# Fitting a minibinder to the helical face of a transcriptional regulator

The target is a transcriptional regulator, possibly a single domain of one, and the site is chemically mixed. Its helices display leucines and other nonpolar side chains among threonines, glutamines and arginines. A binder has to cover the greasy surface while accommodating polar groups that are costly to pull away from water.

Target sequence: MATDQLSLVFQALADPIRRAILTRLTNGDATVAELAEPFNVTQPAISRHLKVLETAGLISRSRRATARLSHLEAEPLRDVTTWLARYQRFWDESHERLDELLAALQNNRQDDPDRAEAVSMKGNEDG

The starting design, a 64-residue minibinder with three helices: SLEDLSFEELFEISKDNPKPSLAFIDGNIGMMEYLKEKGIKPKSEEEALKIFKKFFKKALKEIN

The two are predicted to dock like this:
């Protein structure tokens, strides 16, 4: 997989809400409303998360009657697990690269670099 | 049991199934964040595996 696509998948997975959405989808397809309820998050916010997941190829969408369903696409998960398995086996060699990966995951969660003053809960909702 | 599995074996049982794959990913992220927060490095692959297994099992439990 090209580096840019794997980076998109990692960026999509950096948000714990997005990982929780994927976990729910392992139990079956879901609508935006069904996904929003357990996280106490608005449906527009869930829709934004789903767009990020869809752009990364982690979900697809379909229609069933009047409802739009999100479906988990597992193939990019395999690419990520494969990449992580390589670094697990060479932990000592990979520490500097793991720091770089963790920094990239942190940067994706903080989309507003000009306001570090509001440290409370803002970063999680910009997703 | 999971306690007897190597990194490679844990990857192999995870790679083709979405639930264990997500647990594998969550386990790695959790371990990385833990090690960075504590400012520690595992002294060996065996110690790293032990730490990973704690996070992996926690993630599997939360998925179920």
């Amino acid at each position: 997989m090209a580096t840019d696509q794997l980076s998109l998948v990692f960026q999509a997975l950096a948000d714990p809400i997005r990982r929780a959405i994927l976990t729910r989808l392992t139990n079956g397809d879901a609508t935006v409303a069904e996904l929003a309820e357990p996280f106490n998050v608005t449906q527009p916010a869930i829709s934004r998360h789903l767009k990020v997941l869809e752009t990364a190829g982690l979900i697809s969408r379909s229609r069933r009657a009047t409802a739009r369903l999100s479906h988990l696409e597992a193939e990019p998960l395999r690419d990520v697990t494969t990449w992580l398995a390589r670094y697990q086996r060479f932990w000592d060699e990979s520490h500097e690269r793991l720091d770089e990966l963790l920094a990239a995951l942190q940067n994706n969660r903080q989309d507003d670099p000009d306001r570090a003053e509001a440290v409370s809960m803002k970063g999680n909702e910009d997703g | 049991s999971l306690e007897d599995l190597s990194f490679e074996e844990l990857f192999e049982i995870s790679k083709d199934n979405p639930k264990p794959s997500l647990a594998f990913i969550d386990g790695n992220i959790g371990m990385m964040e833990y090690l960075k927060e504590k400012g520690i490095k595992p002294k060996s692959e065996e110690e790293a595996l032990k730490i990973f297994k704690k996070f992996f099992k926690k993630a599997l439990k939360e998925i179920n």

Every structure and every verdict on binding here is predicted by computation, and none is measured. Each mutant is made from the best design so far and compared with it, and its mutations are kept only if it ranks higher.

## The central helix and its flanks

The first mutant changes binder proline 18 to histidine and phenylalanine 52 to serine. Pro18, at the start of the central helix, rests on target Leu72, while Phe52, in the third helix, grazes target Gln88. The mutant ranks far lower. No reliable binding arrangement emerges. Both replacements are more polar, which may cost packing against the target or within the binder.

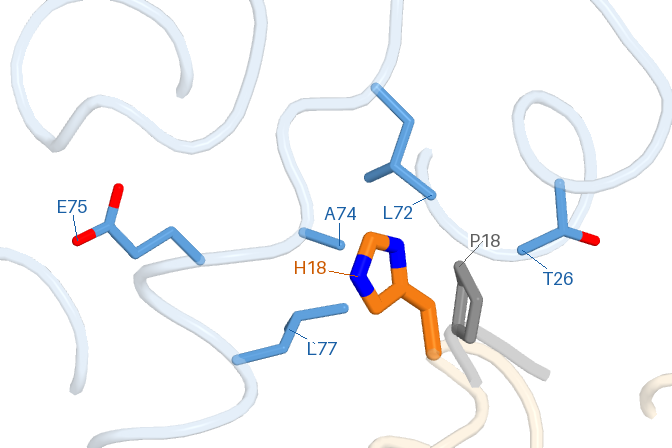
Proline 18 to histidine, overlaid on the earlier pose near target Leu72, Ala74 and Leu77, with the old side chain gray, the new one orange and target residues blue. These views use one predicted model apiece and draw its polar contacts as dashes; a bond that most other predictions lack is treated as absent in the text.

Aspartate 26 to alanine comes paired with phenylalanine 52 to leucine. Binder Asp26 forms a salt bridge from the central helix to target Arg19, and Phe52 lies at the fringe by target Gln88. Computed binding goes down, and the binder's placement becomes uncertain. Alanine may offer Arg19 too little surface, though the change at 52 could also be responsible.

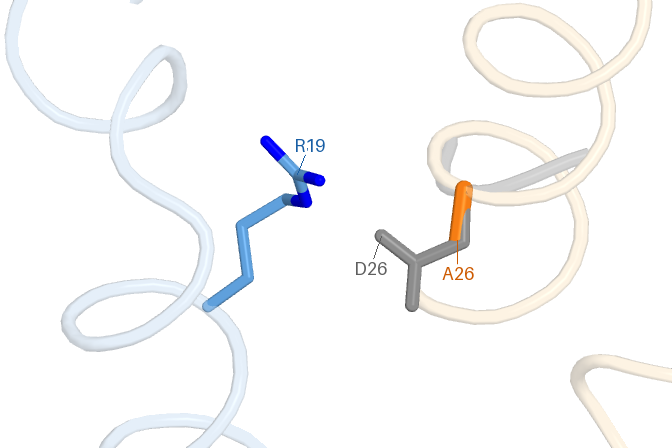
Aspartate 26 to alanine, overlaid on the earlier pose beside target Arg19.

The next mutant takes phenylalanine 11 to leucine and lysine 36 to arginine. In the first helix, Phe11 covers target Thr81, Thr82 and Ala85, while Lys36 meets target Leu102 from the central helix. This pair ranks lower. With no dependable complex to inspect, one guess is that leucine covers less of the threonine patch than a ring does.

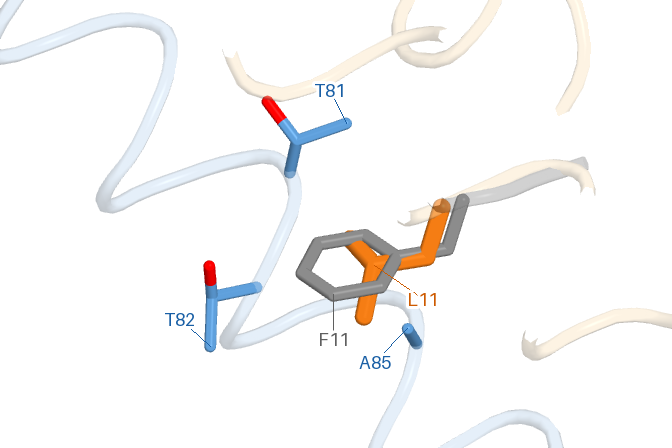
Phenylalanine 11 to leucine, with target Thr81, Thr82 and Ala85.

Within the central helix, phenylalanine 24 goes to methionine and aspartate 26 to asparagine. Phe24 lies against target Thr81, Leu84 and Ala85, and Asp26 pairs with target Arg19. Computed binding goes down, leaving the new contacts unresolved. A ring and a charge disappear together, so their effects cannot be separated.

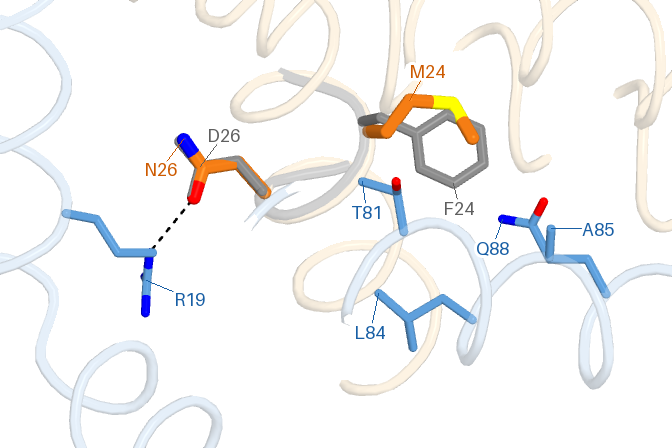
Phenylalanine 24 to methionine and aspartate 26 to asparagine, with target Arg19, Thr81, Leu84 and Ala85.

Phenylalanine 7 to leucine alters a first-helix residue that leans on target Gln88. The result ranks lower and has no well-defined docking position. A flat ring probably covers the glutamine side chain better than a smaller, branched group.

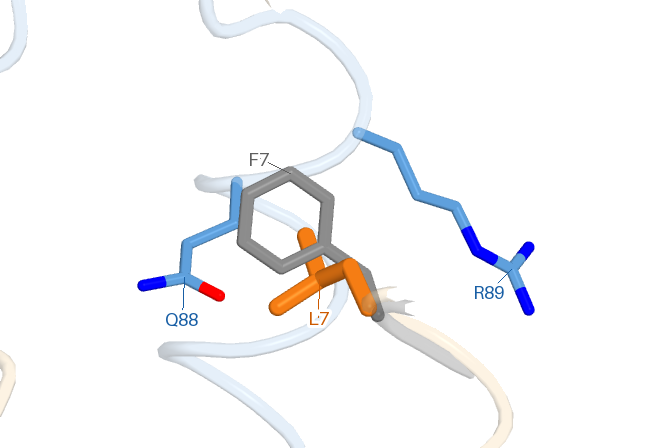
Phenylalanine 7 to leucine, near target Gln88 and Arg89.

Phenylalanine 11 to methionine revisits the ring over target Thr81, Thr82 and Ala85, this time alone. Computed binding goes down, and the complex is not reliably placed. Together with the leucine mutant, this suggests that position 11 needs aromatic shape as well as hydrophobicity.

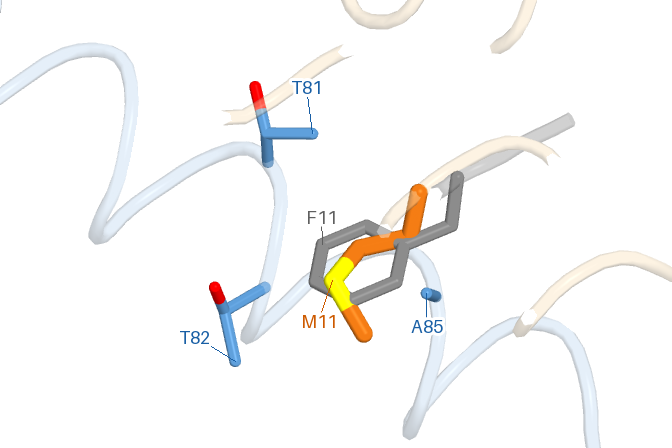
Phenylalanine 11 to methionine, facing target Thr81, Thr82 and Ala85.

In the third helix, lysine 57 to glutamate accompanies isoleucine 63 to leucine. Lys57 has no lasting contact with the target, whereas Ile63 sits against target Thr23. The mutant ranks lower. Its geometry is too uncertain to show whether the charge reversal or the altered branching matters.

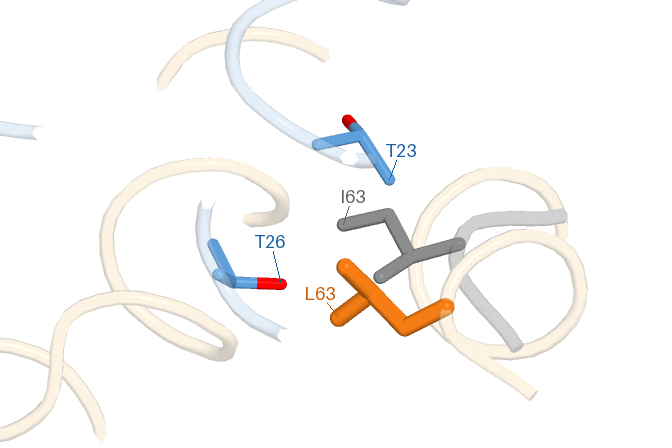
Isoleucine 63 to leucine, beside target Thr23 and Thr26.

## The surface between target Arg19 and Gln88

Aspartate 26 to phenylalanine is combined with asparagine 28 to histidine. Asp26 holds the salt bridge to target Arg19, and Asn28 touches target Leu84 and Gln88, hydrogen bonding to the latter. Computed binding goes up, and both mutations are carried forward. Phe26 now lies against Arg19, while His28 retains the Leu84 contact and the hydrogen bond.

The binder also shifts. Its Leu22 gains target Thr26, its Ile25 gains target Leu77, its Ile29 trades target Arg19 for Leu13, and its Pro18 draws back from target Leu72. Broader nonpolar packing plausibly outweighs the lost salt bridge, but neither mutation can be credited alone.

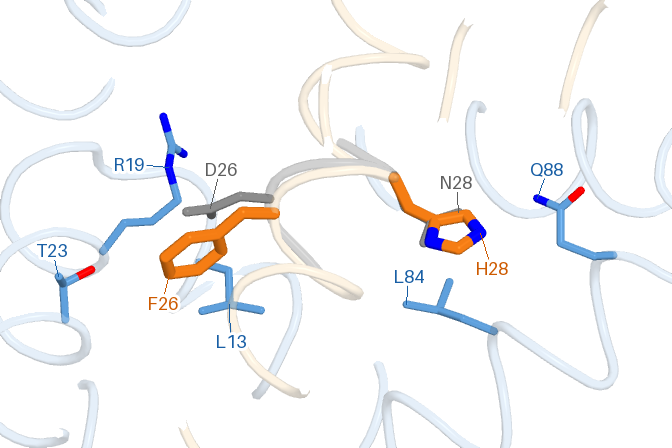
Aspartate 26 to phenylalanine and asparagine 28 to histidine, with target Leu13, Arg19, Leu84 and Gln88.

On that background, leucine 22 goes to tryptophan and histidine 28 to threonine. Binder Leu22 nestles among target Leu22, Thr26 and Leu77, and His28 spans target Leu84 and Gln88. This mutant ranks far lower, without a trustworthy bound structure. Tryptophan may be too bulky for the leucine's space, and threonine may be too short to replace histidine.

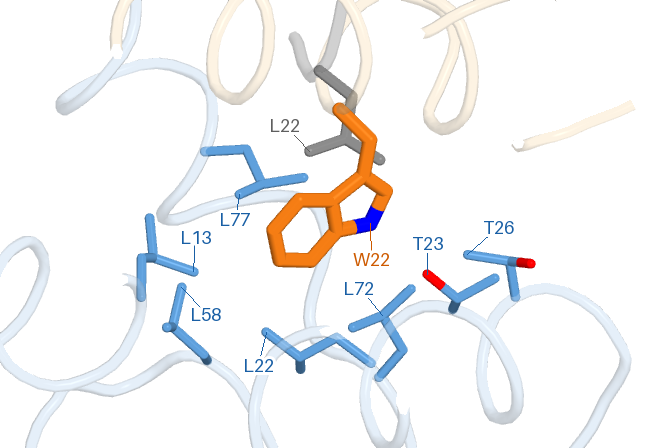
Binder leucine 22 to tryptophan, among target Leu22, Thr26, Leu72 and Leu77.

Phenylalanine 24 to aspartate replaces the ring that covers target Thr81, Leu84 and Ala85. Computed binding goes down sharply. No clear placement survives, probably because a short carboxylate both removes packing and brings charge onto a largely nonpolar patch.

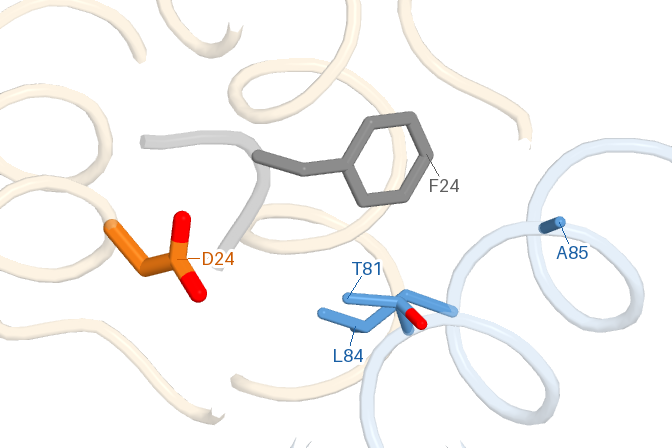
Phenylalanine 24 to aspartate, overlaid on the earlier pose against target Thr81, Leu84 and Ala85.

Leucine 49 to isoleucine changes a third-helix residue with no consistent target partner. It ranks higher and joins the best design so far. Ile49 reaches target Gln88, suggesting that moving the branch point improves the fit without adding bulk.

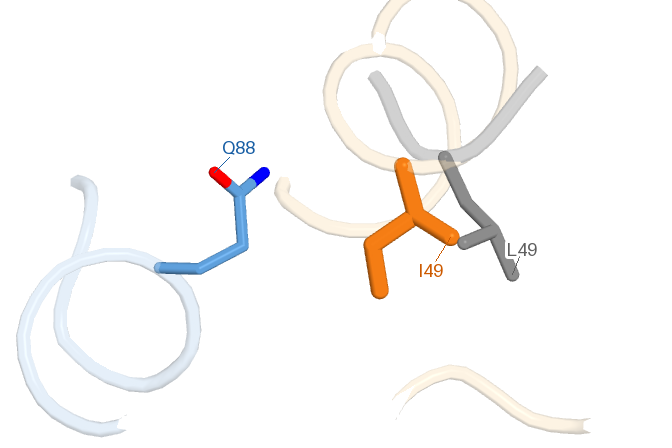
Leucine 49 to isoleucine, next to target Gln88.

Phenylalanine 26 to glutamate arrives with glutamate 45 to aspartate. Phe26 rests on target Arg19, and Glu45, in the third helix, on target Arg89. The combination ranks far lower. Glu26 both touches Arg19 and forms a salt bridge with it, while Asp45 only skims target Gln88, Arg89 and Trp91. Binder Ile29 returns from target Leu13 to Arg19, and Pro18 regains target Leu72. An acid at 26 may favor the earlier seating, although shortening residue 45 could contribute to the loss.

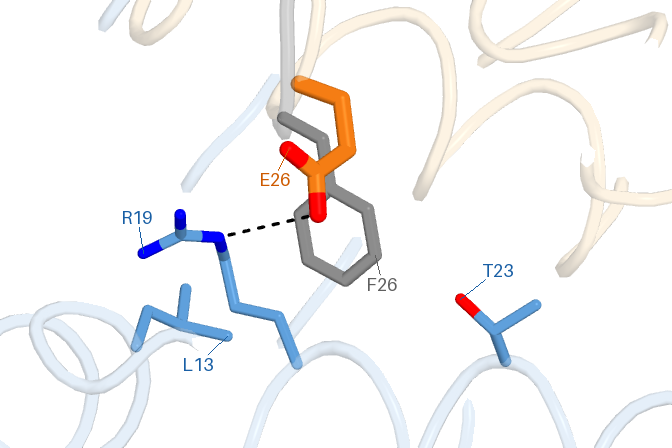
Phenylalanine 26 to glutamate, with target Leu13, Arg19 and Thr23.

## The start of the central helix and the target's threonines

Proline 20 to lysine affects a position early in the central helix that makes no persistent target contact. Computed binding goes up, so the lysine stays. It finds no steady partner either, and the contacts do not explain the gain. An effect on the binder's own helix or surface charge is possible.

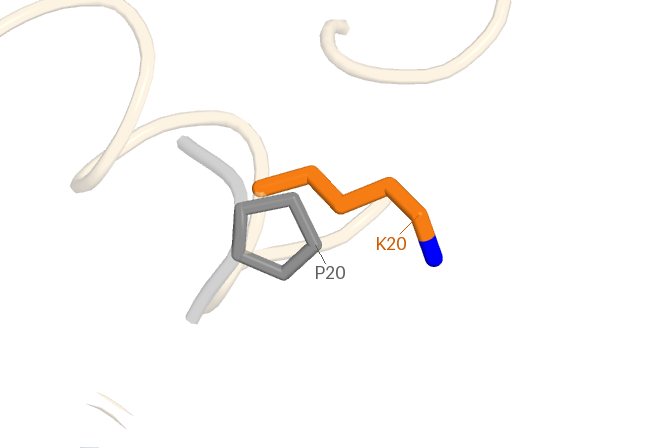
Proline 20 to lysine, with no target residue near enough to draw.

Phenylalanine 11 to tyrosine is paired with proline 18 to methionine. Phe11 covers target Thr81, Thr82 and Ala85, while Pro18 now only brushes target Leu72, Ala74 and Leu77. The mutant ranks higher, and both changes are kept. Tyr11 preserves the ring's contacts and adds a hydrogen bond to Thr82, while Met18 settles against target Thr26, Leu72 and Ala74. The hydroxyl, the longer nonpolar chain or both could account for this.

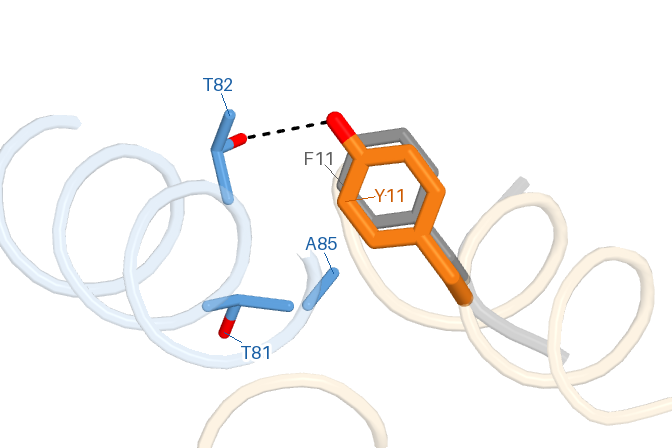
Phenylalanine 11 to tyrosine, with target Thr81, Thr82 and Ala85.

Lysine 19 to threonine changes a side chain that runs along target Thr26 and hydrogen bonds to target Asn27. Computed binding goes down. Thr19 scarcely reaches Thr26 and lacks the hydrogen bond, so length probably matters here. Binder Met18 also loses target Thr26, and Ile49 loses target Gln88.

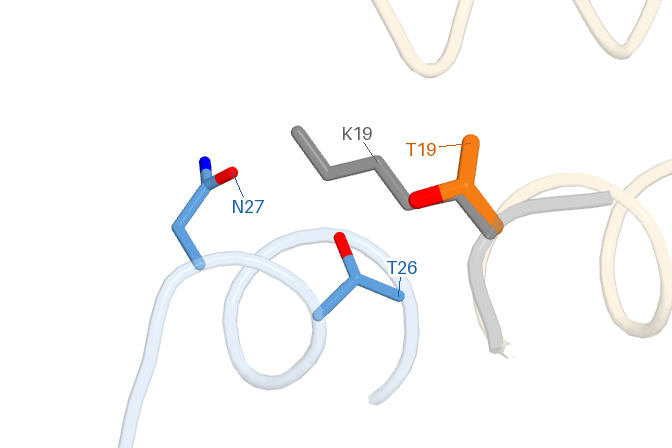
Lysine 19 to threonine, beside target Thr26 and Asn27.

Phenylalanine 24 to tyrosine adds a hydroxyl to a ring that currently contacts target Thr81 and Ala85. It ranks lower. Tyr24 keeps Thr81 and hydrogen bonds to target Gln88, which binder His28 now also presses against. However, Tyr24 and binder Phe7 both lose Ala85, and Ile49 loses Gln88. The new bond seems not to repay the disturbed packing.

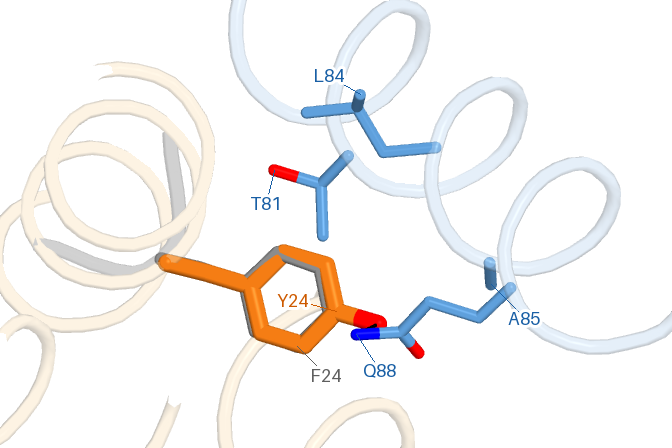
Phenylalanine 24 to tyrosine, with target Thr81, Leu84, Ala85 and Gln88.

## The whole interface

The best design overall carries Tyr11, Met18, Lys20, Phe26, His28 and Ile49. It ranks far higher than the start, and its interface is predicted with confidence.

Final sequence: SLEDLSFEELYEISKDNMKKSLAFIFGHIGMMEYLKEKGIKPKSEEEAIKIFKKFFKKALKEIN

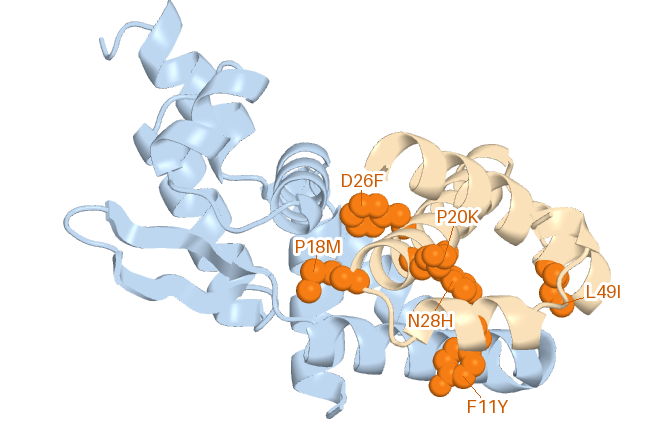
The final complex, with the target pale blue, the binder pale orange and side chains that differ from the start as orange spheres.

The predictions favor a largely nonpolar central helix. Binder Leu22, Ile25 and Ile29 cover target Phe10, Leu13, Leu22, Leu77, Val80 and Leu84, and binder Met32 extends to target Leu98 and Leu102. Around target Ala85 they favor aromatic rings at binder positions 7, 11 and 24, with plain phenylalanine at 24. They also prefer a long hydrogen bond donor at 19 for target Asn27, isoleucine at 49 beside target Gln88, and lysine over proline at 20. Phe26 against target Arg19 with His28 against target Leu84 is supported only as a pair, as is Tyr11 with Met18.

The changes to avoid, by the same predictions, are nonaromatic replacements at 7 or 11, a short side chain at 19, and a charge or hydroxyl at 24. Paired mutants also caution against tryptophan at 22 and against trading the ring at 26 for an acid, even one that forms a salt bridge. Polar contacts appear most useful on this surface when they leave the surrounding packing intact.